# Shaping a minibinder around a phenylalanine of Skeletor

A phenylalanine on a short helical stretch forms the centre of this site, with a proline on one side and an arginine on the other. The target is protein Skeletor, isoforms B/C-like, from Halichondria panicea, and the sequence used may be a single domain of it.

Target sequence: MHHSQIHSNSLQPCACNRECRMYWSVFVTVLLAFSFKATNGQVEDILVGTLPNFQHGIGGQLYLRDTKTLVIENFSYDGLGVETFLYYFKPGQQAVHGQGIIIPVPGGNPADGSFVRGRRYSREQLVIDLPEGTDACDIGELTIWCRPFRTYFSSITLNHDILFEERAGPDEECLIKVRLRLVY

Starting minibinder, 66 residues: PPPKRSEEEGEEVLEDVKGYFDLTDEKVEKIKKIAKEKGKNLYYFIVMSDEAKEIIEENKKEKKKQ

In silico complex, binder last:
């Protein structure tokens, strides 16, 4: 006679009717497919660096996910800046002297892509999809930019020598430098 | 931190800031005066100093009382 407590515990999750079994089967199938795709479909994000806080509590770590996608992990911002944007500057430009190019803030103001004033971020993830016609090779410096003051609350430089394969000209494909992307 | 700008560019930024915050001429001149008295680059003073922020805040409070 066995009195295994494992026996009584292991039977409770699935003492359900046919409807529960259908949901279980669907959930397992979906979860396995999702897990398999997530595992096989993702390349590890490349750390670019930490966003310095010059004003307004800016924080987080910038990653390069692919040539069309940047990710900020643990993004922090008090949300109090006026007319504040994600601006980028091309390689070789300095932020205070160059022409900034807007990247629309995910979940930002629909009219202009700015940060919503009063919307605070507390260690949130931002997934930044680069606009059509832009890739990460076009970015020399990424800033949290305040337009009226012509200044940034944070700035980070993308080191192209580390991040990208050398190109003979701007028309060549933007390729992320990986130590060995080779399969084997 | 943001690098300094020329004094001419600082004047241009101050005009943009004046327009955005609806600063009085008195507040604008106060910002210029304090930056000059402290020997500070005007742009850098506008952007980075607590004194400029306080002047802008005073302007906002005075407008609310009207």
């Amino acid at each position: 006679m066995h009195h295994s407590q494992i026996h009584s515990n292991s039977l409770q999750p699935c003492a359900c009717n046919r409807e529960c079994r259908m949901y279980w089967s669907v959930f397992v199938t979906v979860l396995l497919a999702f897990s398999f795709k997530a595992t096989n479909g993702q390349v590890e994000d490349i750390l670019v660096g930490t966003l310095p806080n010059f004003q307004h509590g800016i924080g987080g770590q910038l990653y390069l996910r692919d040539t069309k996608t940047l990710v900020i992990e643990n993004f922090s911002y008090d949300g109090l800046g006026v007319e504040t944007f994600l601006y980028y500057f091309k390689p070789g430009q300095q932020a205070v002297h160059g022409q900034g190019i807007i990247i629309p803030v995910p979940g930002g103001n629909p009219a202009d892509g700015s940060f919503v004033r009063g919307r605070r971020y507390s260690r949130e993830q931002l997934v930044i999809d680069l606009p059509e016609g832009t890739d990460a090779c076009d970015i020399g410096e990424l800033t949290i930019w305040c337009r009226p003051f012509r200044t940034y609350f944070s700035s980070i430089t993308l080191n192209h020598d580390i991040l990208f394969e050398e190109r003979a000209g701007p028309d060549e494909e933007c390729l992320i430098k990986v130590r060995l992307r080779l399969v084997y | 931190p943001p690098p300094k700008r020329s004094e001419e560019e600082g004047e241009e930024v101050l005009e943009d800031v004046k327009g955005y915050f609806d600063l009085t001429d008195e507040k604008v001149e106060k910002i210029k005066k304090i930056a000059k008295e402290k020997g500070k680059n005007l742009y850098y003073f506008i952007v980075m100093s607590d004194e400029a922020k306080e002047i802008i805040e005073e302007n906002k409070k005075e407008k609310k009382k009207q």

All structures and binding changes described here come from computation, and none is an experimental observation.

The central residue is the target's Phe149. The starting binder surrounds it with Val13, Val17 and Phe21 from helix 1, Ile46 and Val47 from helix 3, and Ile56 from helix 4. Next door, the target's Arg150 forms salt bridges with the binder's Glu12 and Asp16, while the binder's proline-rich N-terminal loop runs past the target's Phe54, Val96 and Tyr152. Each step makes one mutation in the current lead, initially the starting design, and is compared with that lead.

## Step 1: Valine 17 to phenylalanine

Changing valine 17 to phenylalanine is predicted to impair binding severely. The valine sits on helix 1, directly against the target's Phe149, and the variant has no reliable bound arrangement. A second aromatic ring might seem a natural partner, but it probably needs more room than this spot offers. Valine stays.

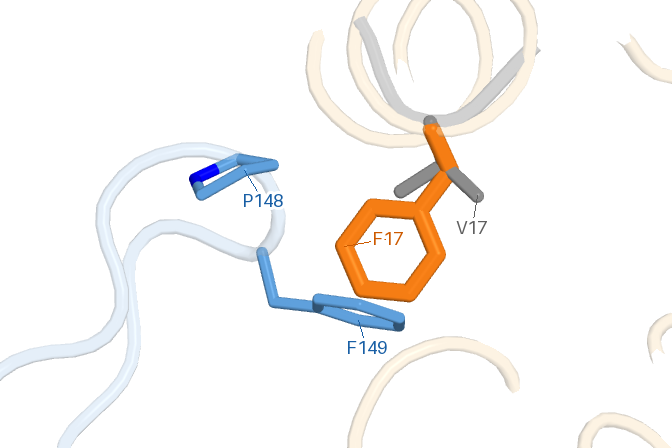
Valine 17 to phenylalanine, overlaid on the earlier pose, with the old side chain gray, the new one orange and the target's Pro148 and Phe149 blue. Here and below, any dashes link polar atoms that lie close in one sampled model; the text goes by what most predictions agree on, which may be fewer bonds.

## Step 2: Glutamate 9 to serine

With glutamate 9 changed to serine, the model predicts a large loss of binding. This helix 1 glutamate only grazes the target's His97, yet without it the binder cannot be placed with confidence. So slight a contact does not explain the result, and the mutation is dropped.

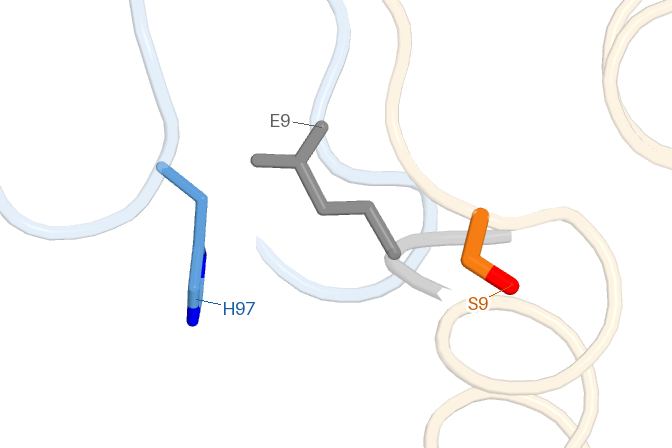
Glutamate 9 to serine, shown with the target's His97.

## Step 3: Aspartate 16 to glutamate

Lengthening aspartate 16 to glutamate is predicted to impair binding sharply. The aspartate, on helix 1, pairs with the target's Arg150, whereas the glutamate variant yields no trustworthy complex. Since the charge is unchanged, the likely trouble is the extra methylene, which moves the polar group and makes it more flexible. The current lead keeps aspartate.

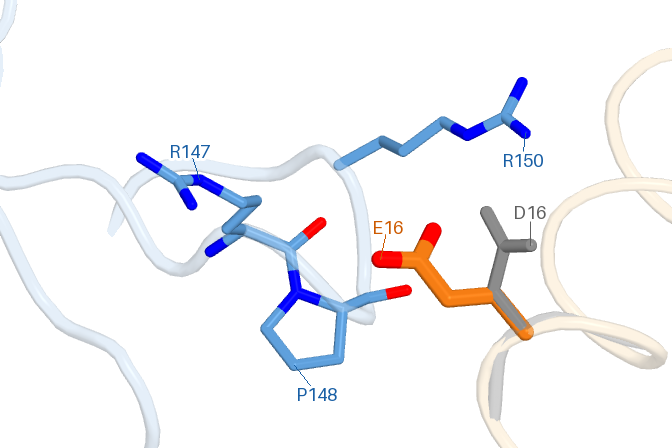
Aspartate 16 to glutamate, overlaid on the earlier pose beside the target's Arg147, Pro148 and Arg150.

## Step 4: Arginine 5 to methionine

Replacing arginine 5 with methionine greatly impairs predicted binding. From the binder's N-terminal loop, the arginine lies against the target's Val96 and Arg150 and hydrogen-bonds to the backbone of both. Methionine is also long and flexible, but its side chain cannot donate those bonds, which may be why the variant's position on the target becomes uncertain. Arginine is retained.

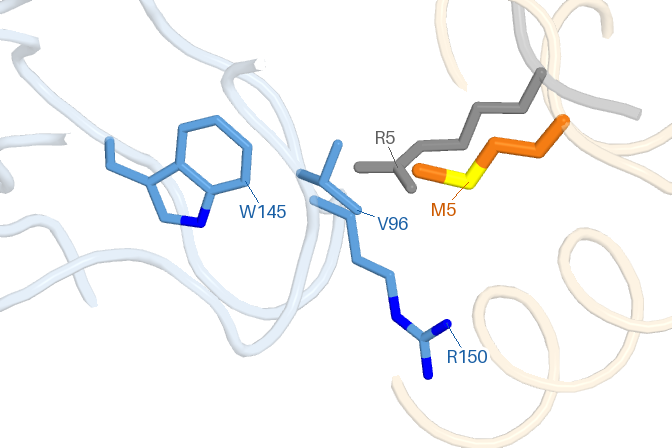
Arginine 5 to methionine, with the target's Val96, Trp145 and Arg150.

## Step 5: Glycine 10 to alanine

The mutation of glycine 10 to alanine is predicted to improve binding. Neither residue makes a lasting contact with the target, although on helix 3 the binder's Met48 now settles against the target's Gln55. Position 10 lies within helix 1, and alanine favors a helix much more than glycine does, so a plausible reading is that it steadies the segment presenting Val13 and Val17. The Ala10 design becomes the current lead.

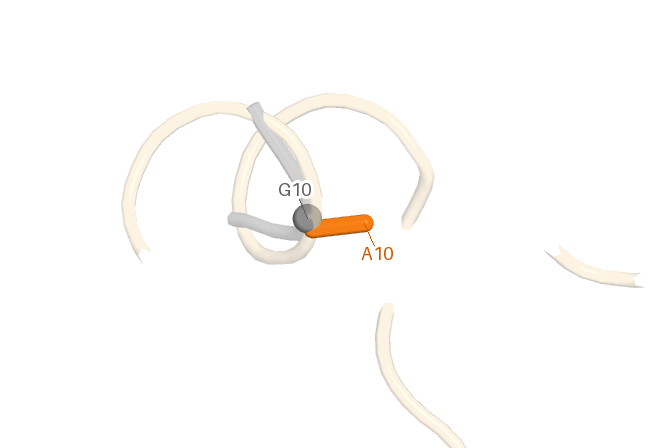
Glycine 10 to alanine, with no target residue near enough to be drawn.

## Step 6: Glutamate 9 to lysine

Turning glutamate 9 to lysine is predicted to impair binding heavily. The light touch on the target's His97 gives way to a complex the model cannot settle, as happened with serine. Both replacements remove a negative charge, so the acid may matter for the binder's own structure or for longer-range attraction to the site's arginines. The direct contacts cannot decide this, and glutamate remains.

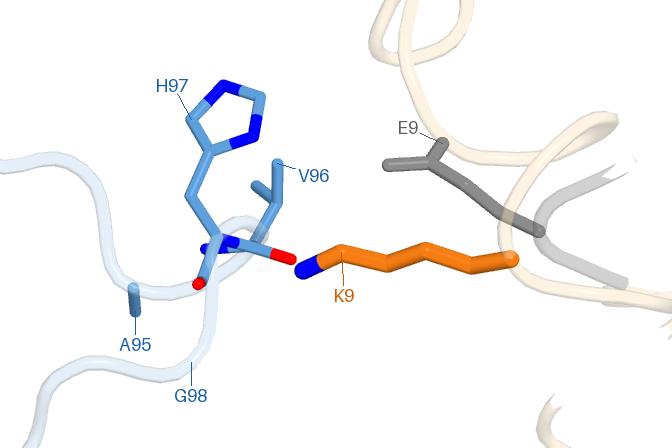
Lysine in place of glutamate 9, overlaid on the earlier pose near the target's Ala95, Val96, His97 and Gly98.

## Step 7: Lysine 53 to tyrosine

Predicted binding is essentially unchanged on mutating lysine 53 to tyrosine. The lysine, on helix 4, just brushes the target's Gln55, and the tyrosine finds no consistent partner. Elsewhere the binder's Met48 leaves Gln55, and its Pro2 takes over from Pro3 against the target's Tyr152. These look like minor adjustments at the rim, and the mutation is not adopted.

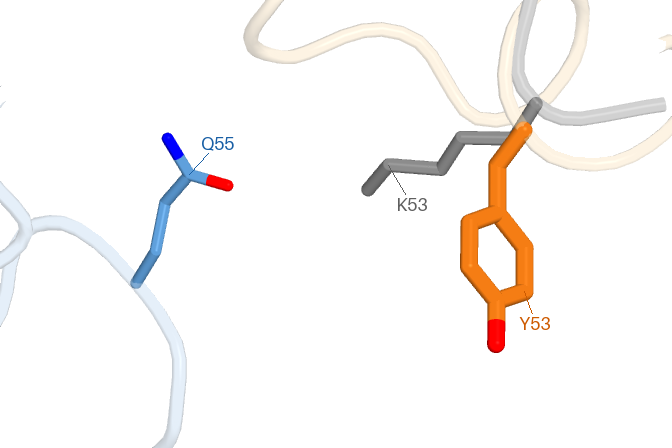
Lysine 53 to tyrosine, shown with the target's Gln55.

## Step 8: Lysine 33 to arginine

Swapping lysine 33 to arginine is predicted to leave binding about where it was. Neither side chain engages the target persistently from this position on helix 2. The result is unsurprising for an exchange of positive residues outside the interface, and the current lead stands.

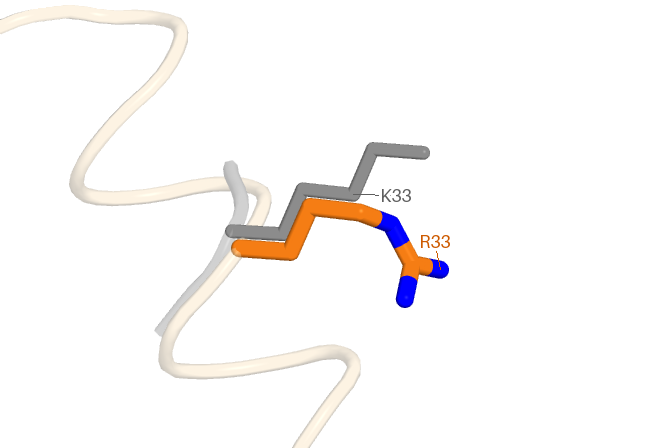
Lysine 33 to arginine, too far from the target for any of its residues to appear.

## Step 9: Aspartate 16 to asparagine

Converting aspartate 16 to asparagine is predicted to improve binding. The salt bridge to the target's Arg150 disappears, and the asparagine instead hydrogen-bonds to the backbone of the target's Pro148. Proline has no backbone NH, so the partner is its carbonyl, to which an amide can donate and a carboxylate cannot.

Taken with the glutamate result, this suggests that position 16 suits a short side chain, and that a well-placed donor is worth more here than a negative charge. Asn16 joins Ala10 in the current lead.

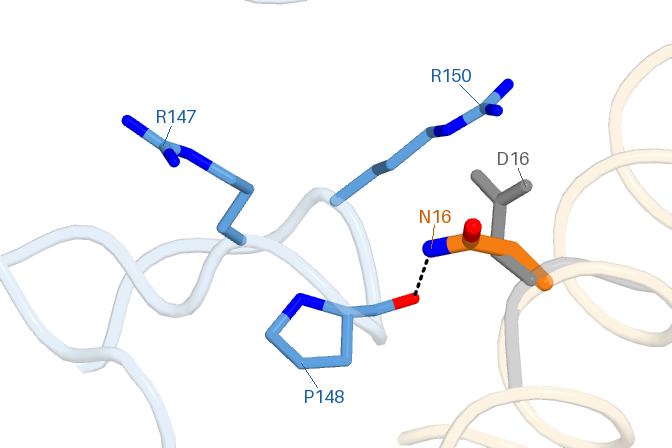
Aspartate 16 to asparagine, with the target's Arg147, Pro148 and Arg150.

## Step 10: Tyrosine 43 to glutamate

A large drop in predicted binding follows the change of tyrosine 43 to glutamate. From helix 3, the tyrosine hydrogen-bonds to the target's Thr151 and to the backbone of its Arg150. Glutamate makes neither bond and rests against the target's Phe149, a poor environment for a charge.

The surroundings shift too. The binder's Val47 loses the target's Thr151 and, along with Met48, meets the target's His56, while the binder's Arg5 stops packing against the target's Val96. The tyrosine seems to help hold the whole binder in register, and it is kept.

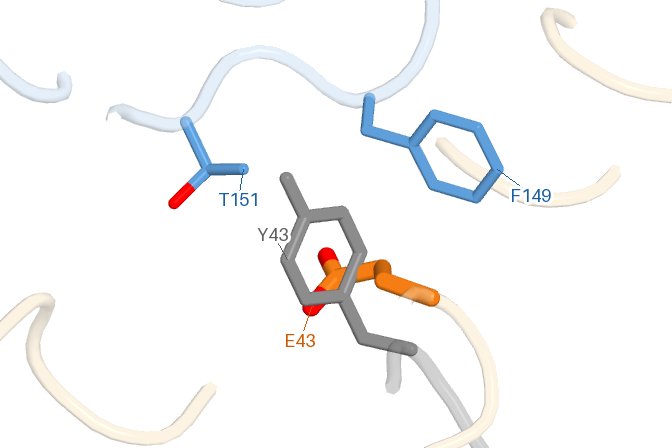
Tyrosine 43 to glutamate, with the old binder overlaid on the new pose beside the target's Phe149 and Thr151.

## Step 11: Methionine 48 to tyrosine

Substituting methionine 48 to tyrosine is predicted to improve binding. Both side chains reach from helix 3 to the target's Gln55, and the other visible change is that the binder's Pro2 replaces Pro3 against the target's Tyr152. That same exchange occurred in step 7 without benefit. More likely, the flat, stiffer ring gives the glutamine a better surface than methionine does, though the contacts do not establish this. Tyr48 is carried forward with Ala10 and Asn16.

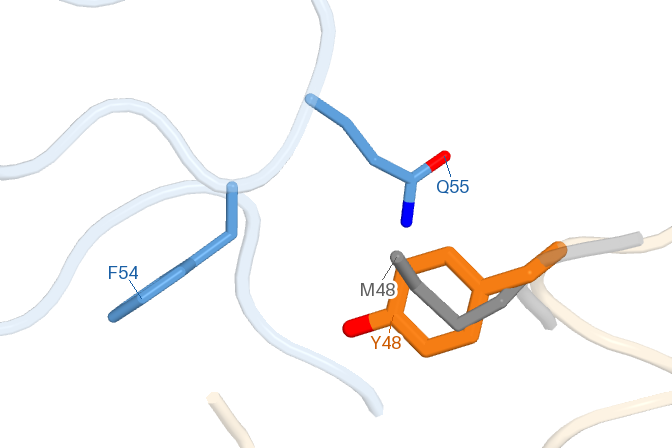
Methionine 48 to tyrosine, with the target's Phe54 and Gln55.

## Step 12: Isoleucine 46 to glutamate

The model expects isoleucine 46 to glutamate to impair binding substantially. The glutamate still touches the target's Phe149 from helix 3, but it brings a carboxylate into a hydrophobic cluster, presumably at the cost of shedding water. The binder's Tyr43 loses its hydrogen bond to the target's Thr151, and the binder's Arg5 leaves the target's Val96 and bonds to the backbone of Phe149. Keeping a contact evidently means little if the chemistry is mismatched, and isoleucine stays.

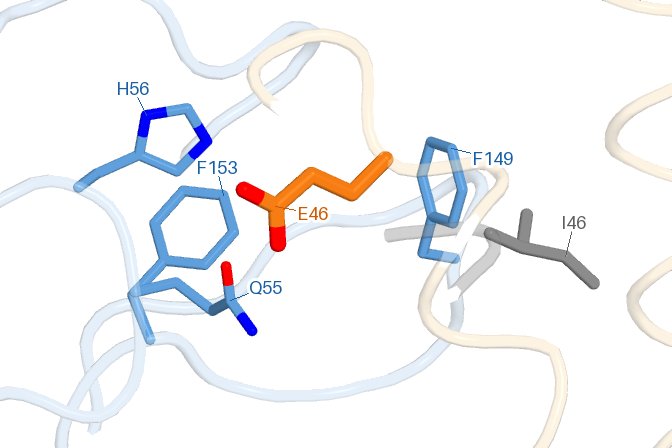
Isoleucine 46 to glutamate, with the old binder overlaid on the new pose among the target's Gln55, His56, Phe149 and Phe153.

## Step 13: Tyrosine 20 to lysine

Mutating tyrosine 20 to lysine is predicted to impair binding markedly. The tyrosine extends from helix 1 across the target's Val82, Glu83 and Pro148, while the lysine variant has no dependable docking position. Lysine could in principle pair with Glu83, but a thin, charged chain is probably a poor substitute for a broad ring over valine and proline. The mutation is set aside.

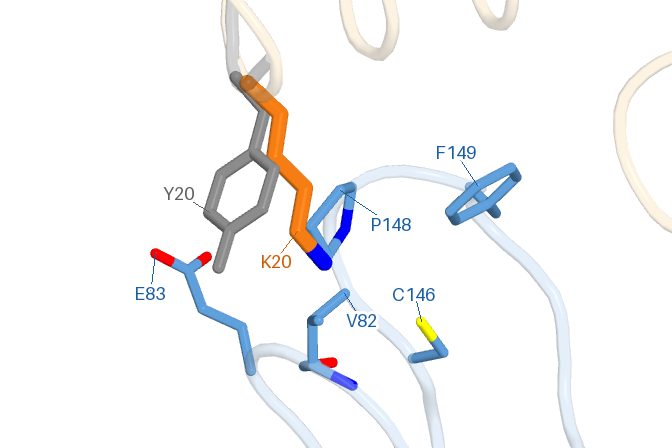
Tyrosine 20 to lysine, overlaid on the earlier pose with the target's Val82, Glu83, Cys146, Pro148 and Phe149.

## Step 14: Valine 13 to glutamate

Predicted binding falls steeply when the mutation is valine 13 to glutamate. The valine, on helix 1, nestles against the target's Phe149 and Arg150, and with glutamate the model gives no convincing complex. Although the arginine offers an opposite charge, this position appears to belong to the nonpolar shell around the phenylalanine. The current lead keeps valine.

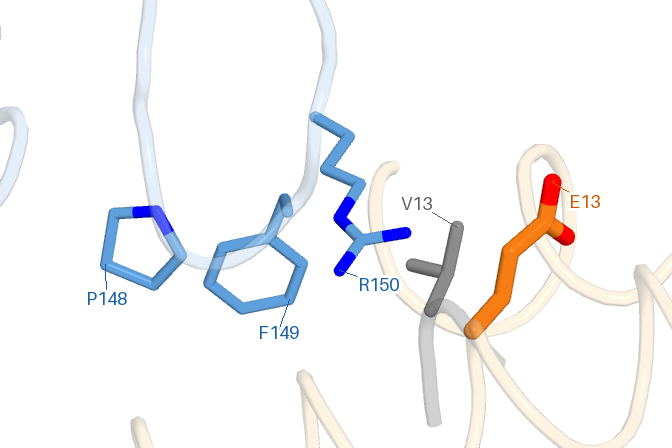
Valine 13 to glutamate, overlaid on the earlier pose against the target's Pro148, Phe149 and Arg150.

## Step 15: Glutamate 12 to leucine

Exchanging glutamate 12 to leucine is predicted to impair binding strongly. This helix 1 residue began in a salt bridge with the target's Arg150 but makes only glancing contact with it in the current lead. Even so, the leucine variant cannot be positioned reliably. The contact alone does not account for that, though with position 16 now neutral, a nearby negative charge may still matter. Glutamate is kept.

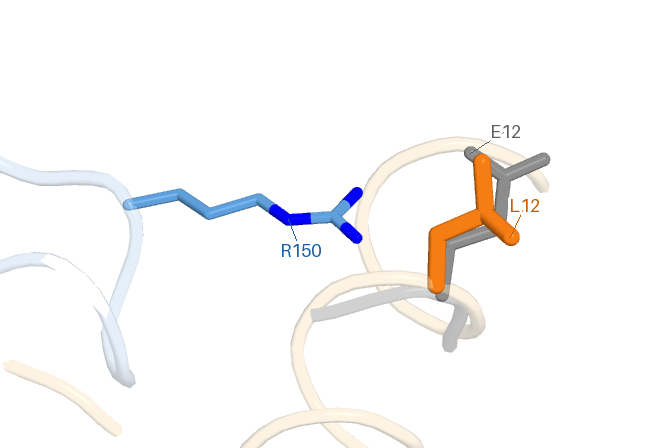
Glutamate 12 to leucine, overlaid on the earlier pose next to the target's Arg150.

## The resulting design

The best design combines glycine 10 to alanine, aspartate 16 to asparagine and methionine 48 to tyrosine. It is predicted to bind far better than the starting design, and its interface is modelled with confidence.

Final sequence: PPPKRSEEEAEEVLENVKGYFDLTDEKVEKIKKIAKEKGKNLYYFIVYSDEAKEIIEENKKEKKKQ

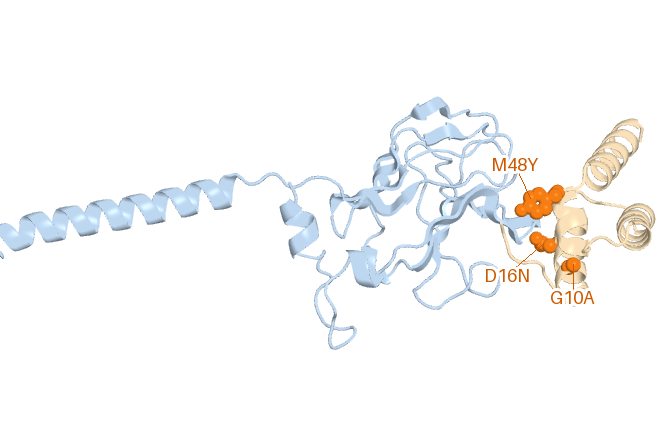
The final complex, with the target pale blue, the binder pale orange and the side chains that differ from the start as orange spheres.

## What this target wants from a binder

The predictions favor a snug, nonpolar shell around the target's Phe149, built from the binder's Val13, Val17, Phe21, Ile46, Val47 and Ile56. Of these, 21, 47 and 56 were never varied, so their role rests on contacts alone. A large ring at 17 and an acid at 13 or 46 are best avoided.

Around that core, the model favors hydrogen-bond donors that reach the target's backbone: Arg5 to Val96 and Arg150, Asn16 to Pro148, and Tyr43 to Arg150, with a further bond to Thr151. Position 16 appears to need a short side chain, with the amide preferred to the acid. Tyrosines suit the flanks, at 20 over the target's Val82, Glu83 and Pro148, and at 48 against its Gln55.

Within the binder's helix 1, the predictions prefer alanine to glycine at 10 and favor keeping Glu9 and Glu12, however slight their contacts look. Binder positions 33 and 53 tolerate the replacements tried, with no predicted gain.